The target is a 3CxxC-type domain-containing protein from Archelosauria, and the sequence used may be just one domain of it. Its binding site combines short stretches of strand, the face of a helix and several loops.

Target sequence: EMQTLTMDSWREMFYEKIDEVKPQDKWDLTMHQDLDYNVLEPGWVQSVQEHAFASFQCSRCHHSWSSAQVVVLFHMYLDPHRRKSRVKMRVFRQECYECSEGNLEKPHFQEESVRRILAHLVNSIREKCYGEFVDHSQLAEVTVSGWPHGPHRSDHCEACRLGI

Starting binder, a 92-residue helical miniprotein: QKIYTEKDVEKTKKELEKVMKEFQKEGGKNIEKYKKKFKKIFKKIAEIAKQSLELLLKLFGVLGKFVDLMELYGYKEVIDEMLSIVFGDYFQ

Structure prediction before any mutation:
């Protein structure tokens, strides 16, 4: 659970979200630990998120902590031929402060946190790659948990689907 | 000593969502009234976090919504104030 196995999950969630808004374009997402905020290739654009939520565990002393200020850096390229548009992602690590020789540890994200990061990424792609106006109120919209807001009963009821 | 459960976490999540919904319905106005309500809830979240990181993780979703809502209305100082109650020195 502390491995990079979650990258496939990030990709699948990203494909789901980007296909909703740009079904005619082919987008991919890959991890690039060497992304540099100060170096941007010609034709690429950049987006930074500074308030991601994640947890950490030191591989040496096993101290656990959490952070509301995890940084994620994205470089995005809209292919002019619309065949292979790309997102490169870097997730910044944090150092264990309990160890005298601190290890840089990878953040561990809950699924909801990944979905929030990717929703913001897709908004940034629309704004910076496609020049679209994006209404950010959609990400900030709040519903009280446990109260259905969309289609009623049949979307949330397995028995209804089965004709029970 | 109070022992928090997943039911307490869900109740706290719903409390925060309710206050955020009220704030949003008022168009992001009257921030000082809502800061008092948020602070009470965030102090409870801090109590939960002291007991269990696993329980805190279940609140990351609603905390993300809180940040996004405050950003929408330009209240970055409120974000810092409320998150510091729970995360303290973890901002570095």
């Amino acid at each position: 659970e502390m491995q990079t196995l979650t990258m496939d999950s990030w990709r699948e969630m990203f494909y789901e979200k980007i296909d909703e808004v740009k079904p005619q374009d082919k987008w991919d997402l890959t991890m690039h630990q060497d992304l540099d905020y100060n170096v941007l290739e010609p034709g690429w654009v950049q987006s930074v998120q500074e308030h991601a939520f994640a947890s950490f565990q030191c591989s040496r002393c096993h101290h656990s902590w959490s952070s509301a200020q995890v940084v994620v850096l994205f470089h995005m390229y809209l292919d002019p031929h619309r065949r292979k548009s790309r997102v490169k992602m870097r997730v910044f690590r944090q150092e264990c402060y309990e160890c005298s020789e601190g290890n840089l540890e990878k953040p561990h994200f809950q699924e909801e946190s990944v979905r929030r990061i990717l929703a913001h990424l897709v908004n940034s792609i629309r704004e910076k790659c496609y020049g679209e106006f994006v209404d950010h109120s959609q990400l900030a919209e709040v519903t009280v948990s446990g109260w259905p807001h969309g289609p009623h009963r049949s979307d949330h009821c397995e028995a209804c689907r089965l004709g029970i | 000593q109070k022992i928090y459960t997943e039911k307490d976490v869900e109740k706290t999540k719903k409390e925060l969502e309710k206050v955020m919904k009220e704030f949003q319905k008022e168009g992001g106005k009257n921030i000082e009234k809502y800061k008092k309500k948020f602070k009470k809830i965030f102090k409870k979240i801090a109590e939960i976090a002291k007991q269990s990181l696993e329980l805190l993780l279940k609140l990351f979703g609603v905390l993300g919504k809180f940040v996004d809502l405050m950003e929408l209305y330009g209240y970055k100082e409120v974000i810092d104030e409320m998150l510091s109650i729970v995360f303290g020195d973890y901002f570095q």

All structures and outcomes here are computed, and none has been checked by experiment. Each step alters the best design so far, called the parent, and every swap is in the binder.

## Step 1: Leu63Tyr

Leu63Tyr, in helix 3, comes out far behind the parent in the prediction. Leucine rests against the target's Phe53, whereas the tyrosine variant finds no reliable binding position. The larger, polar-tipped ring may not suit this spot.

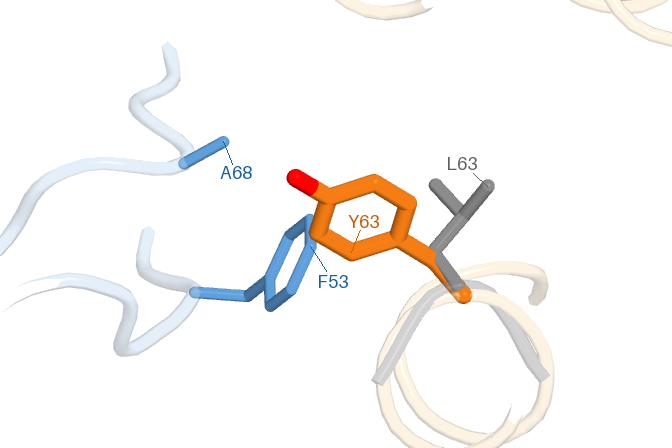
Leu63Tyr overlaid on the parent's pose near target Phe53 and Ala68, with the old side chain gray, the new one orange and target residues blue. Throughout, dashed lines are the polar contacts of just the one model drawn; some don't hold up in repeat predictions, and the text doesn't count them.

## Step 2: Leu63Ala

With Leu63Ala, the prediction puts the design behind. The binder docks differently, and Ala63 only grazes the target's Trp147. A lone methyl group probably cannot replace leucine's hydrophobic contact with Phe53.

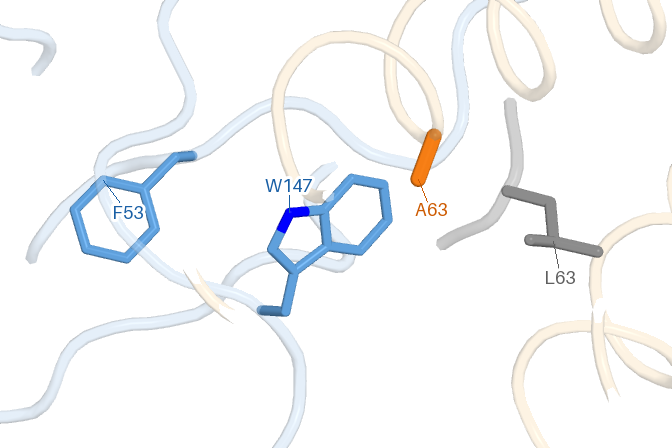
Leu63Ala with target Phe53 and Trp147.

## Step 3: Phe87Ile

Phe87Ile, in helix 4, falls far behind. The phenylalanine covers the target's Phe53, Ser66, Ser67 and Ala68, and with isoleucine no dependable complex is predicted. This patch seems to need a broad, flat ring more than hydrophobicity alone.

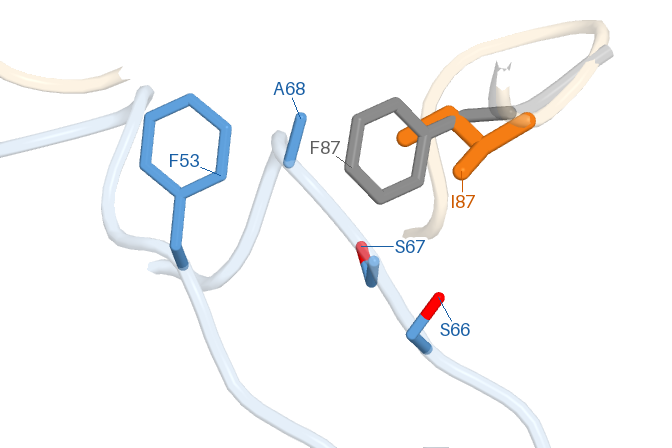
Phe87Ile overlaid on the parent's pose, with target Phe53, Ser66, Ser67 and Ala68.

## Step 4: Tyr90Gln

Tyr90Gln, in the binder's C-terminal loop, comes out ahead in the prediction and becomes the parent. Tyrosine lies against the target's Trp65 and Tyr97, while glutamine merely brushes the target's Gln69. The contacts do not explain the gain.

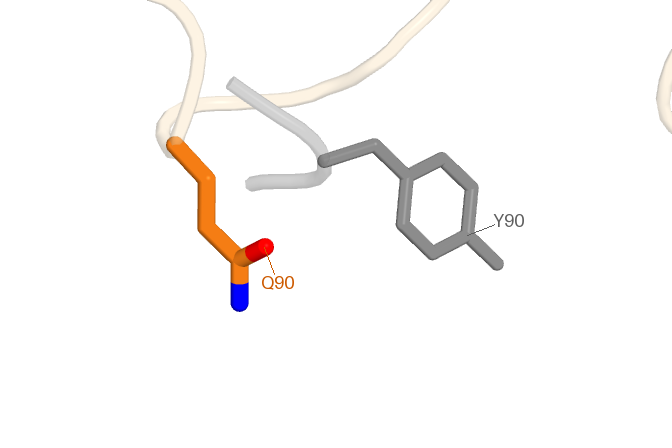
Tyr90Gln with the old binder overlaid on the new pose and no target residue near enough to draw.

## Step 5: Lys18Tyr and Val67Ala

Together, Lys18Tyr in helix 1 and Val67Ala in helix 3 land far behind. Lys18 hardly reaches the target's Val144, and Tyr18 makes no lasting contact. Val67 sits against the target's Phe53, but Ala67 only skims Arg116 as the binder shifts. Lost packing on Phe53 is a plausible cause, though the two swaps cannot be separated.

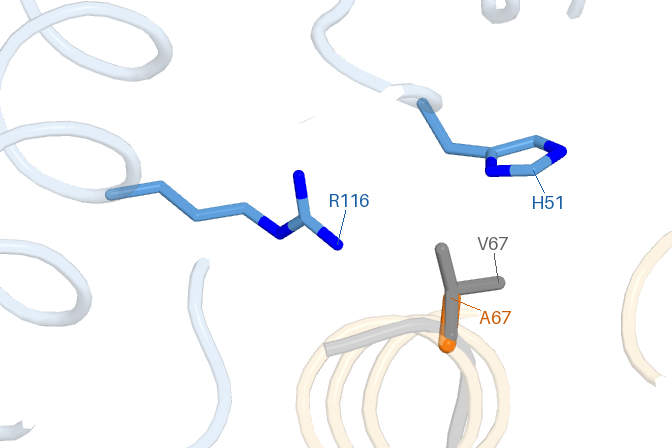
Val67Ala with target His51 and Arg116, the old binder overlaid on the new pose.

## Step 6: Asp80Tyr

Asp80Tyr, in helix 4, comes out about level and is not kept. Aspartate has no stable contact, and tyrosine just reaches the target's His51. Elsewhere, binder Leu72 gains packing against target Ala140, and binder Phe91 forms a backbone hydrogen bond with target Ala68, without a net predicted benefit.

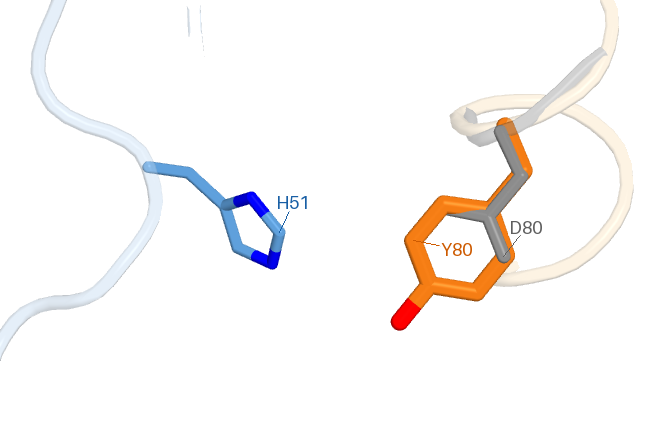
Asp80Tyr with target His51.

## Step 7: Leu69Arg

The prediction places Leu69Arg, in helix 3, behind the parent. Leucine leans on the target's Ala140, while arginine makes only glancing contact with Ala140 and Glu141, with no salt bridge. The binder moves, losing the packing of its Glu17 and Met20 on target Val142 and of its Phe91 on target Gln69. The long, charged side chain may unsettle the fit.

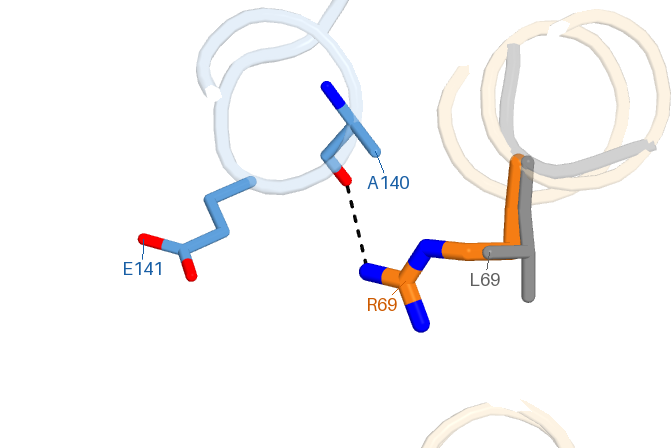
Leu69Arg with target Ala140 and Glu141, the old binder overlaid on the new pose.

## Step 8: Val67Phe and Phe91Tyr

Val67Phe in helix 3, combined with Phe91Tyr in the terminal loop, comes out far behind. The binder shifts, and position 67 trades the target's Phe53 for His51. Either ring at 91 lies against the target's Ala68 and Gln69, so suspicion falls on the bulk at 67, without proof.

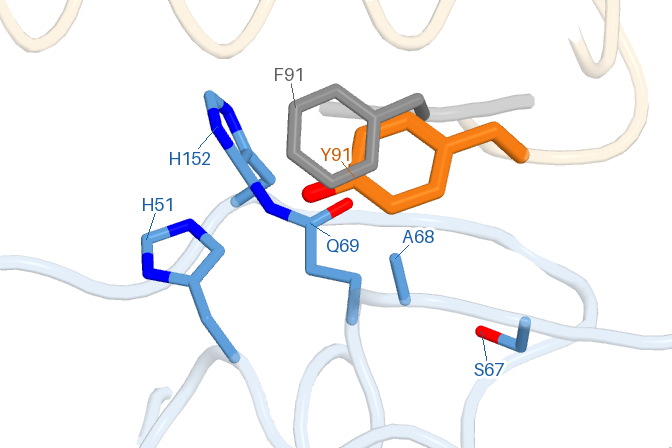
Phe91Tyr near target His51, Ala68 and Gln69, the old binder overlaid on the new pose.

## Step 9: Lys14Glu

Lys14Glu, in helix 1, leaves the prediction essentially unchanged, and the parent stays. Lysine rests on the target's Ser145, while glutamate has no consistent partner. Since both the lost contact and the reversed charge are tolerated, this position appears to contribute little.

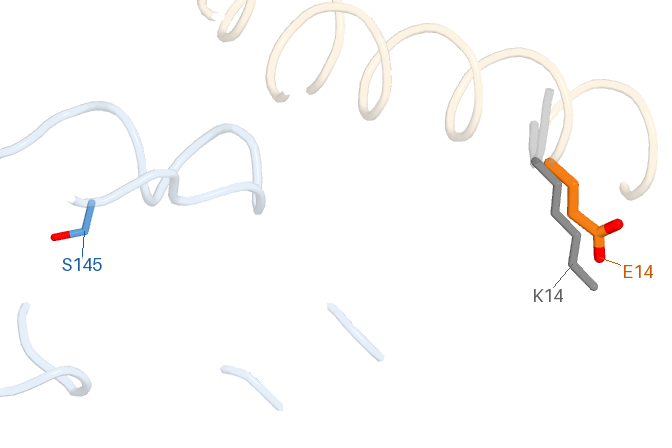
Lys14Glu with target Ser145.

## Step 10: Leu83Phe

Leu83Phe, in helix 4, finishes far behind. Like leucine, phenylalanine meets the target's Phe53. It also reaches Ala68, and binder Leu72 gains contact with target Ala140. These added contacts do not account for the drop, though a rigid ring may crowd the side chains around Phe53.

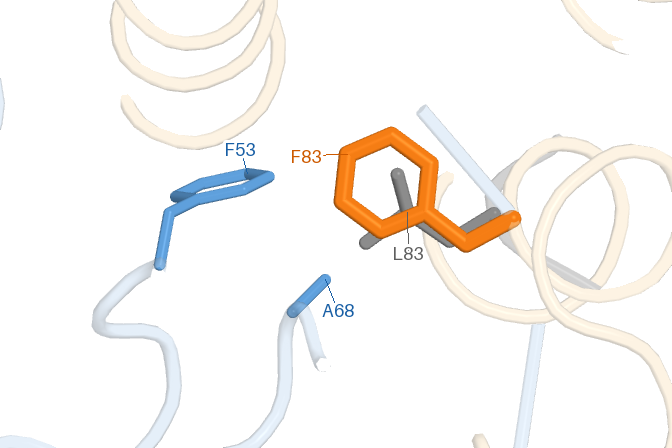
Leu83Phe with target Phe53 and Ala68.

## Step 11: Leu63Val

For Leu63Val, in helix 3, the prediction is far behind the parent's. Valine loses leucine's hold on the target's Phe53, and the binder adopts another pose. Tyrosine, alanine and valine all trail leucine, suggesting that its particular reach and shape matter. Valine's branching next to the backbone also suits a helix less well.

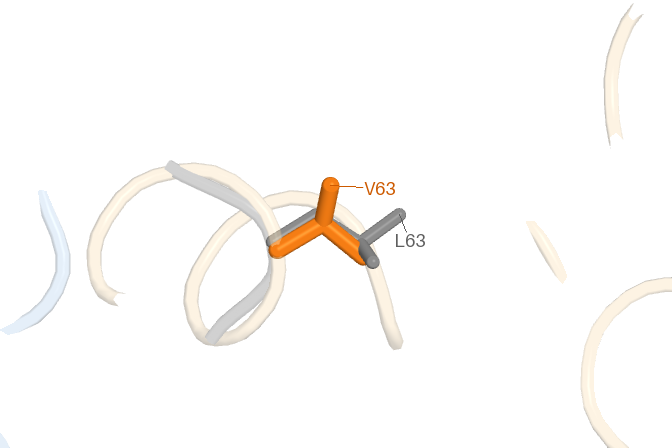
Leu63Val with the old binder overlaid on the new pose and no target residue within drawing range.

## Step 12: Leu57Glu

Leu57Glu, in helix 3, moves ahead in the prediction and is carried forward. Leucine lies against the target's Met2 and Gln110. Glutamate keeps the Gln110 packing and adds hydrogen bonds to Ser55 and Gln110, so a carboxylate likely matches these polar neighbors better. The binder also shifts, bringing its Val67 against target His51.

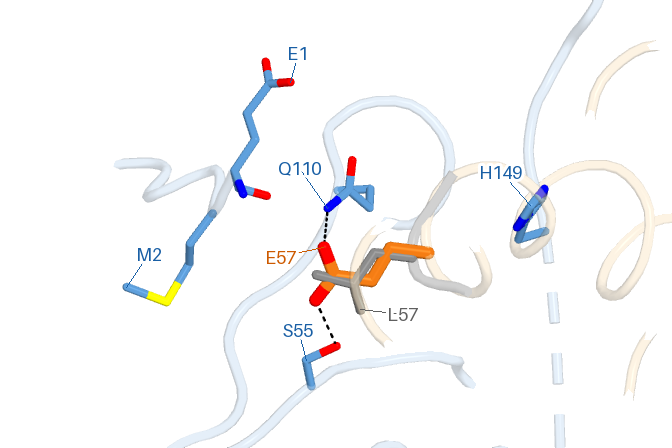
Leu57Glu with target Met2, Ser55 and Gln110.

## Step 13: Gln90Tyr

Gln90Tyr, which restores the original loop residue, comes out roughly even and is set aside. In this parent, Gln90 lies against the target's Arg153 and shares a backbone hydrogen bond with it. Tyrosine, in a shifted pose, lightly touches Ser67 and Tyr97. Glutamine's earlier advantage thus seems to depend on the rest of the design.

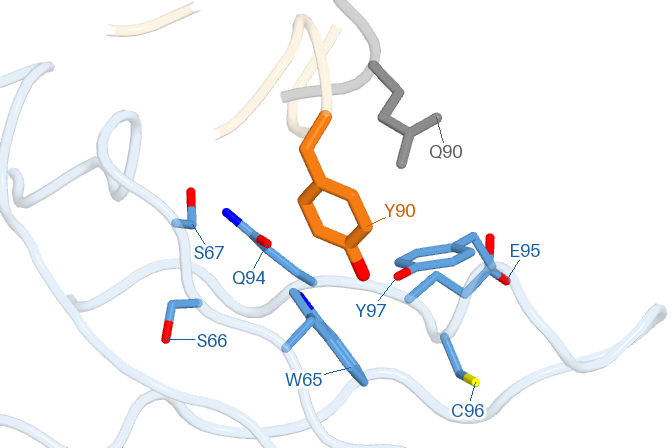
Gln90Tyr near target Trp65, Ser67 and Tyr97.

## Step 14: Phe91Tyr

Phe91Tyr alone runs level with the parent and is not adopted. The binder shifts, and this loop residue moves from the target's Pro151 to Ala68 and Gln69. Its tolerance here points further toward Val67Phe as the problem in step 8, although the parent has since changed.

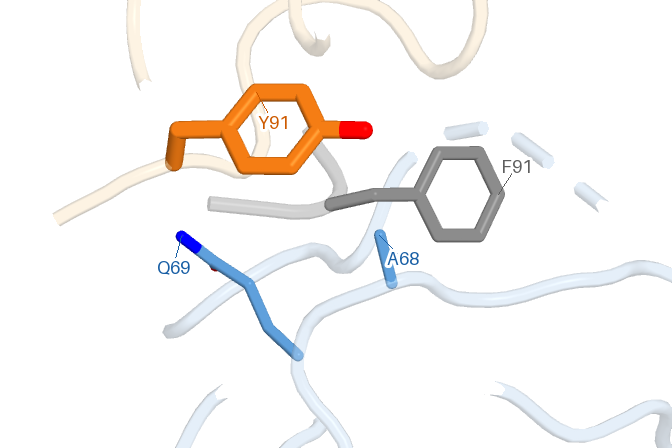
Phe91Tyr with target Ala68 and Gln69, the old binder overlaid on the new pose.

## Step 15: Glu54Arg and Leu69Gln

The helix 3 pair Glu54Arg and Leu69Gln makes little difference to the prediction, and neither is retained. Glu54 has no regular partner, and Arg54 just grazes the target's Glu1. Gln69 exchanges leucine's packing on target Ala140 for faint contacts with Ala140 and Val142. Unless the swaps offset each other, position 69 accepts a neutral polar residue more readily than it did arginine.

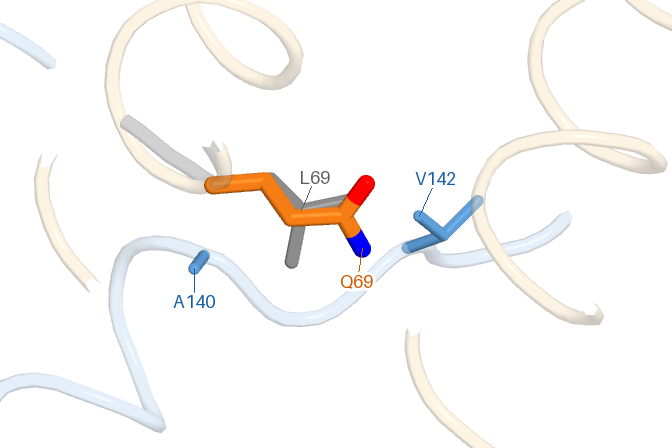
Leu69Gln with target Ala140 and Val142.

## Step 16: Ile79Met and Phe91Leu

Ile79Met in helix 4 and Phe91Leu in the terminal loop together come out ahead, giving a new parent. Ile79 has no sustained contact, whereas Met79 reaches the target's His51. As the pose shifts, position 91 gives up target Pro151 for a light touch on Tyr97. Methionine's longer, flexible chain may explain the gain, but neither swap is tested alone.

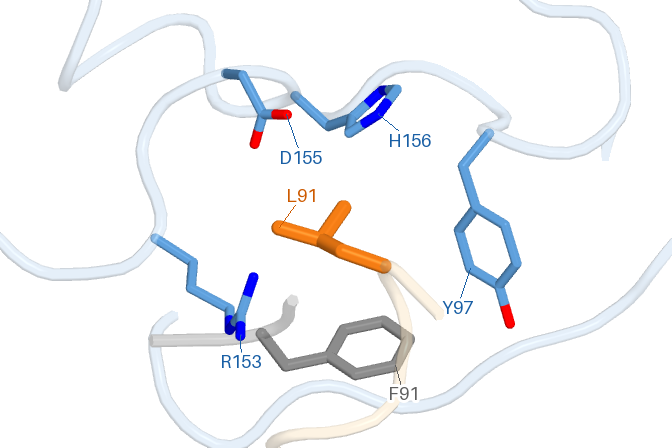
Phe91Leu near target Tyr97 and Arg153, the old binder overlaid on the new pose.

## Step 17: Leu91Met

Leu91Met ends about even in the prediction, so leucine stays. The binder shifts, replacing a slight contact with the target's Tyr97 by an equally slight one with its Gln69. This loop position seems to have no fixed partner.

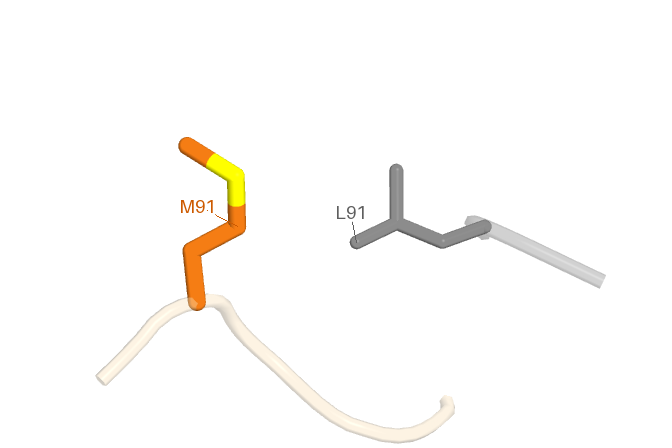
Leu91Met with the old binder overlaid on the new pose and no target residue close enough to show.

## The resulting design

The best design comes from step 16 and carries Leu57Glu, Ile79Met, Tyr90Gln and Phe91Leu. It comes out far ahead of the start in the prediction, with a confidently modelled interface.

Final sequence: QKIYTEKDVEKTKKELEKVMKEFQKEGGKNIEKYKKKFKKIFKKIAEIAKQSLELLEKLFGVLGKFVDLMELYGYKEVMDEMLSIVFGDQLQ

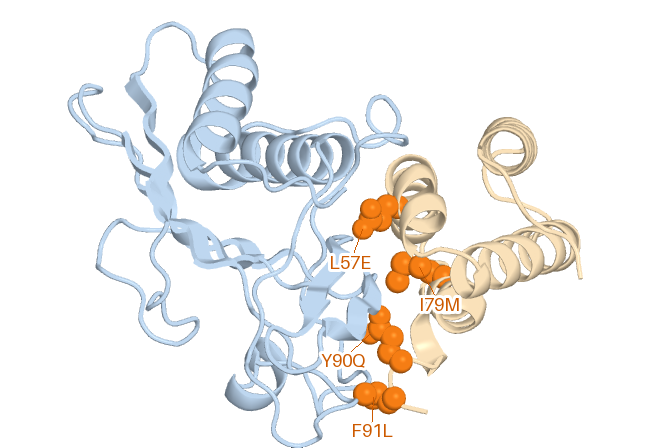
The whole final complex, with the target pale blue, the binder pale orange and side chains that differ from the start as orange spheres.

## What the target wants

The predictions favor a closely fitted hydrophobic cluster around the target's Phe53, built from binder Phe60, Leu63, Val67, Leu83 and Phe87 on helices 3 and 4. They favor leucine at 63 and 83, an aromatic ring at 87 and probably valine at 67. Beside this cluster, binder Val67 and Met79 cover target His51.

Polar target residues are met by polar groups. Binder Glu57 hydrogen-bonds to Ser55 and Gln110. Binder Asp68 forms a salt bridge with Arg116 and a hydrogen bond with His120, while the backbone of binder Gly64 also bonds to Arg116. Further packing comes from binder Leu53 on target Ser64 and Trp65, and binder Leu72 on target His136 and Ala140. Positions 53, 60, 64, 68 and 72 are never varied, so their roles rest on the modelled structure alone.

Binder positions 14, 80 and 91 appear tolerant. What the predictions disfavor is arginine at 69 and, above all, enlarging or shrinking the side chains that surround the target's Phe53, even when the replacement is also hydrophobic.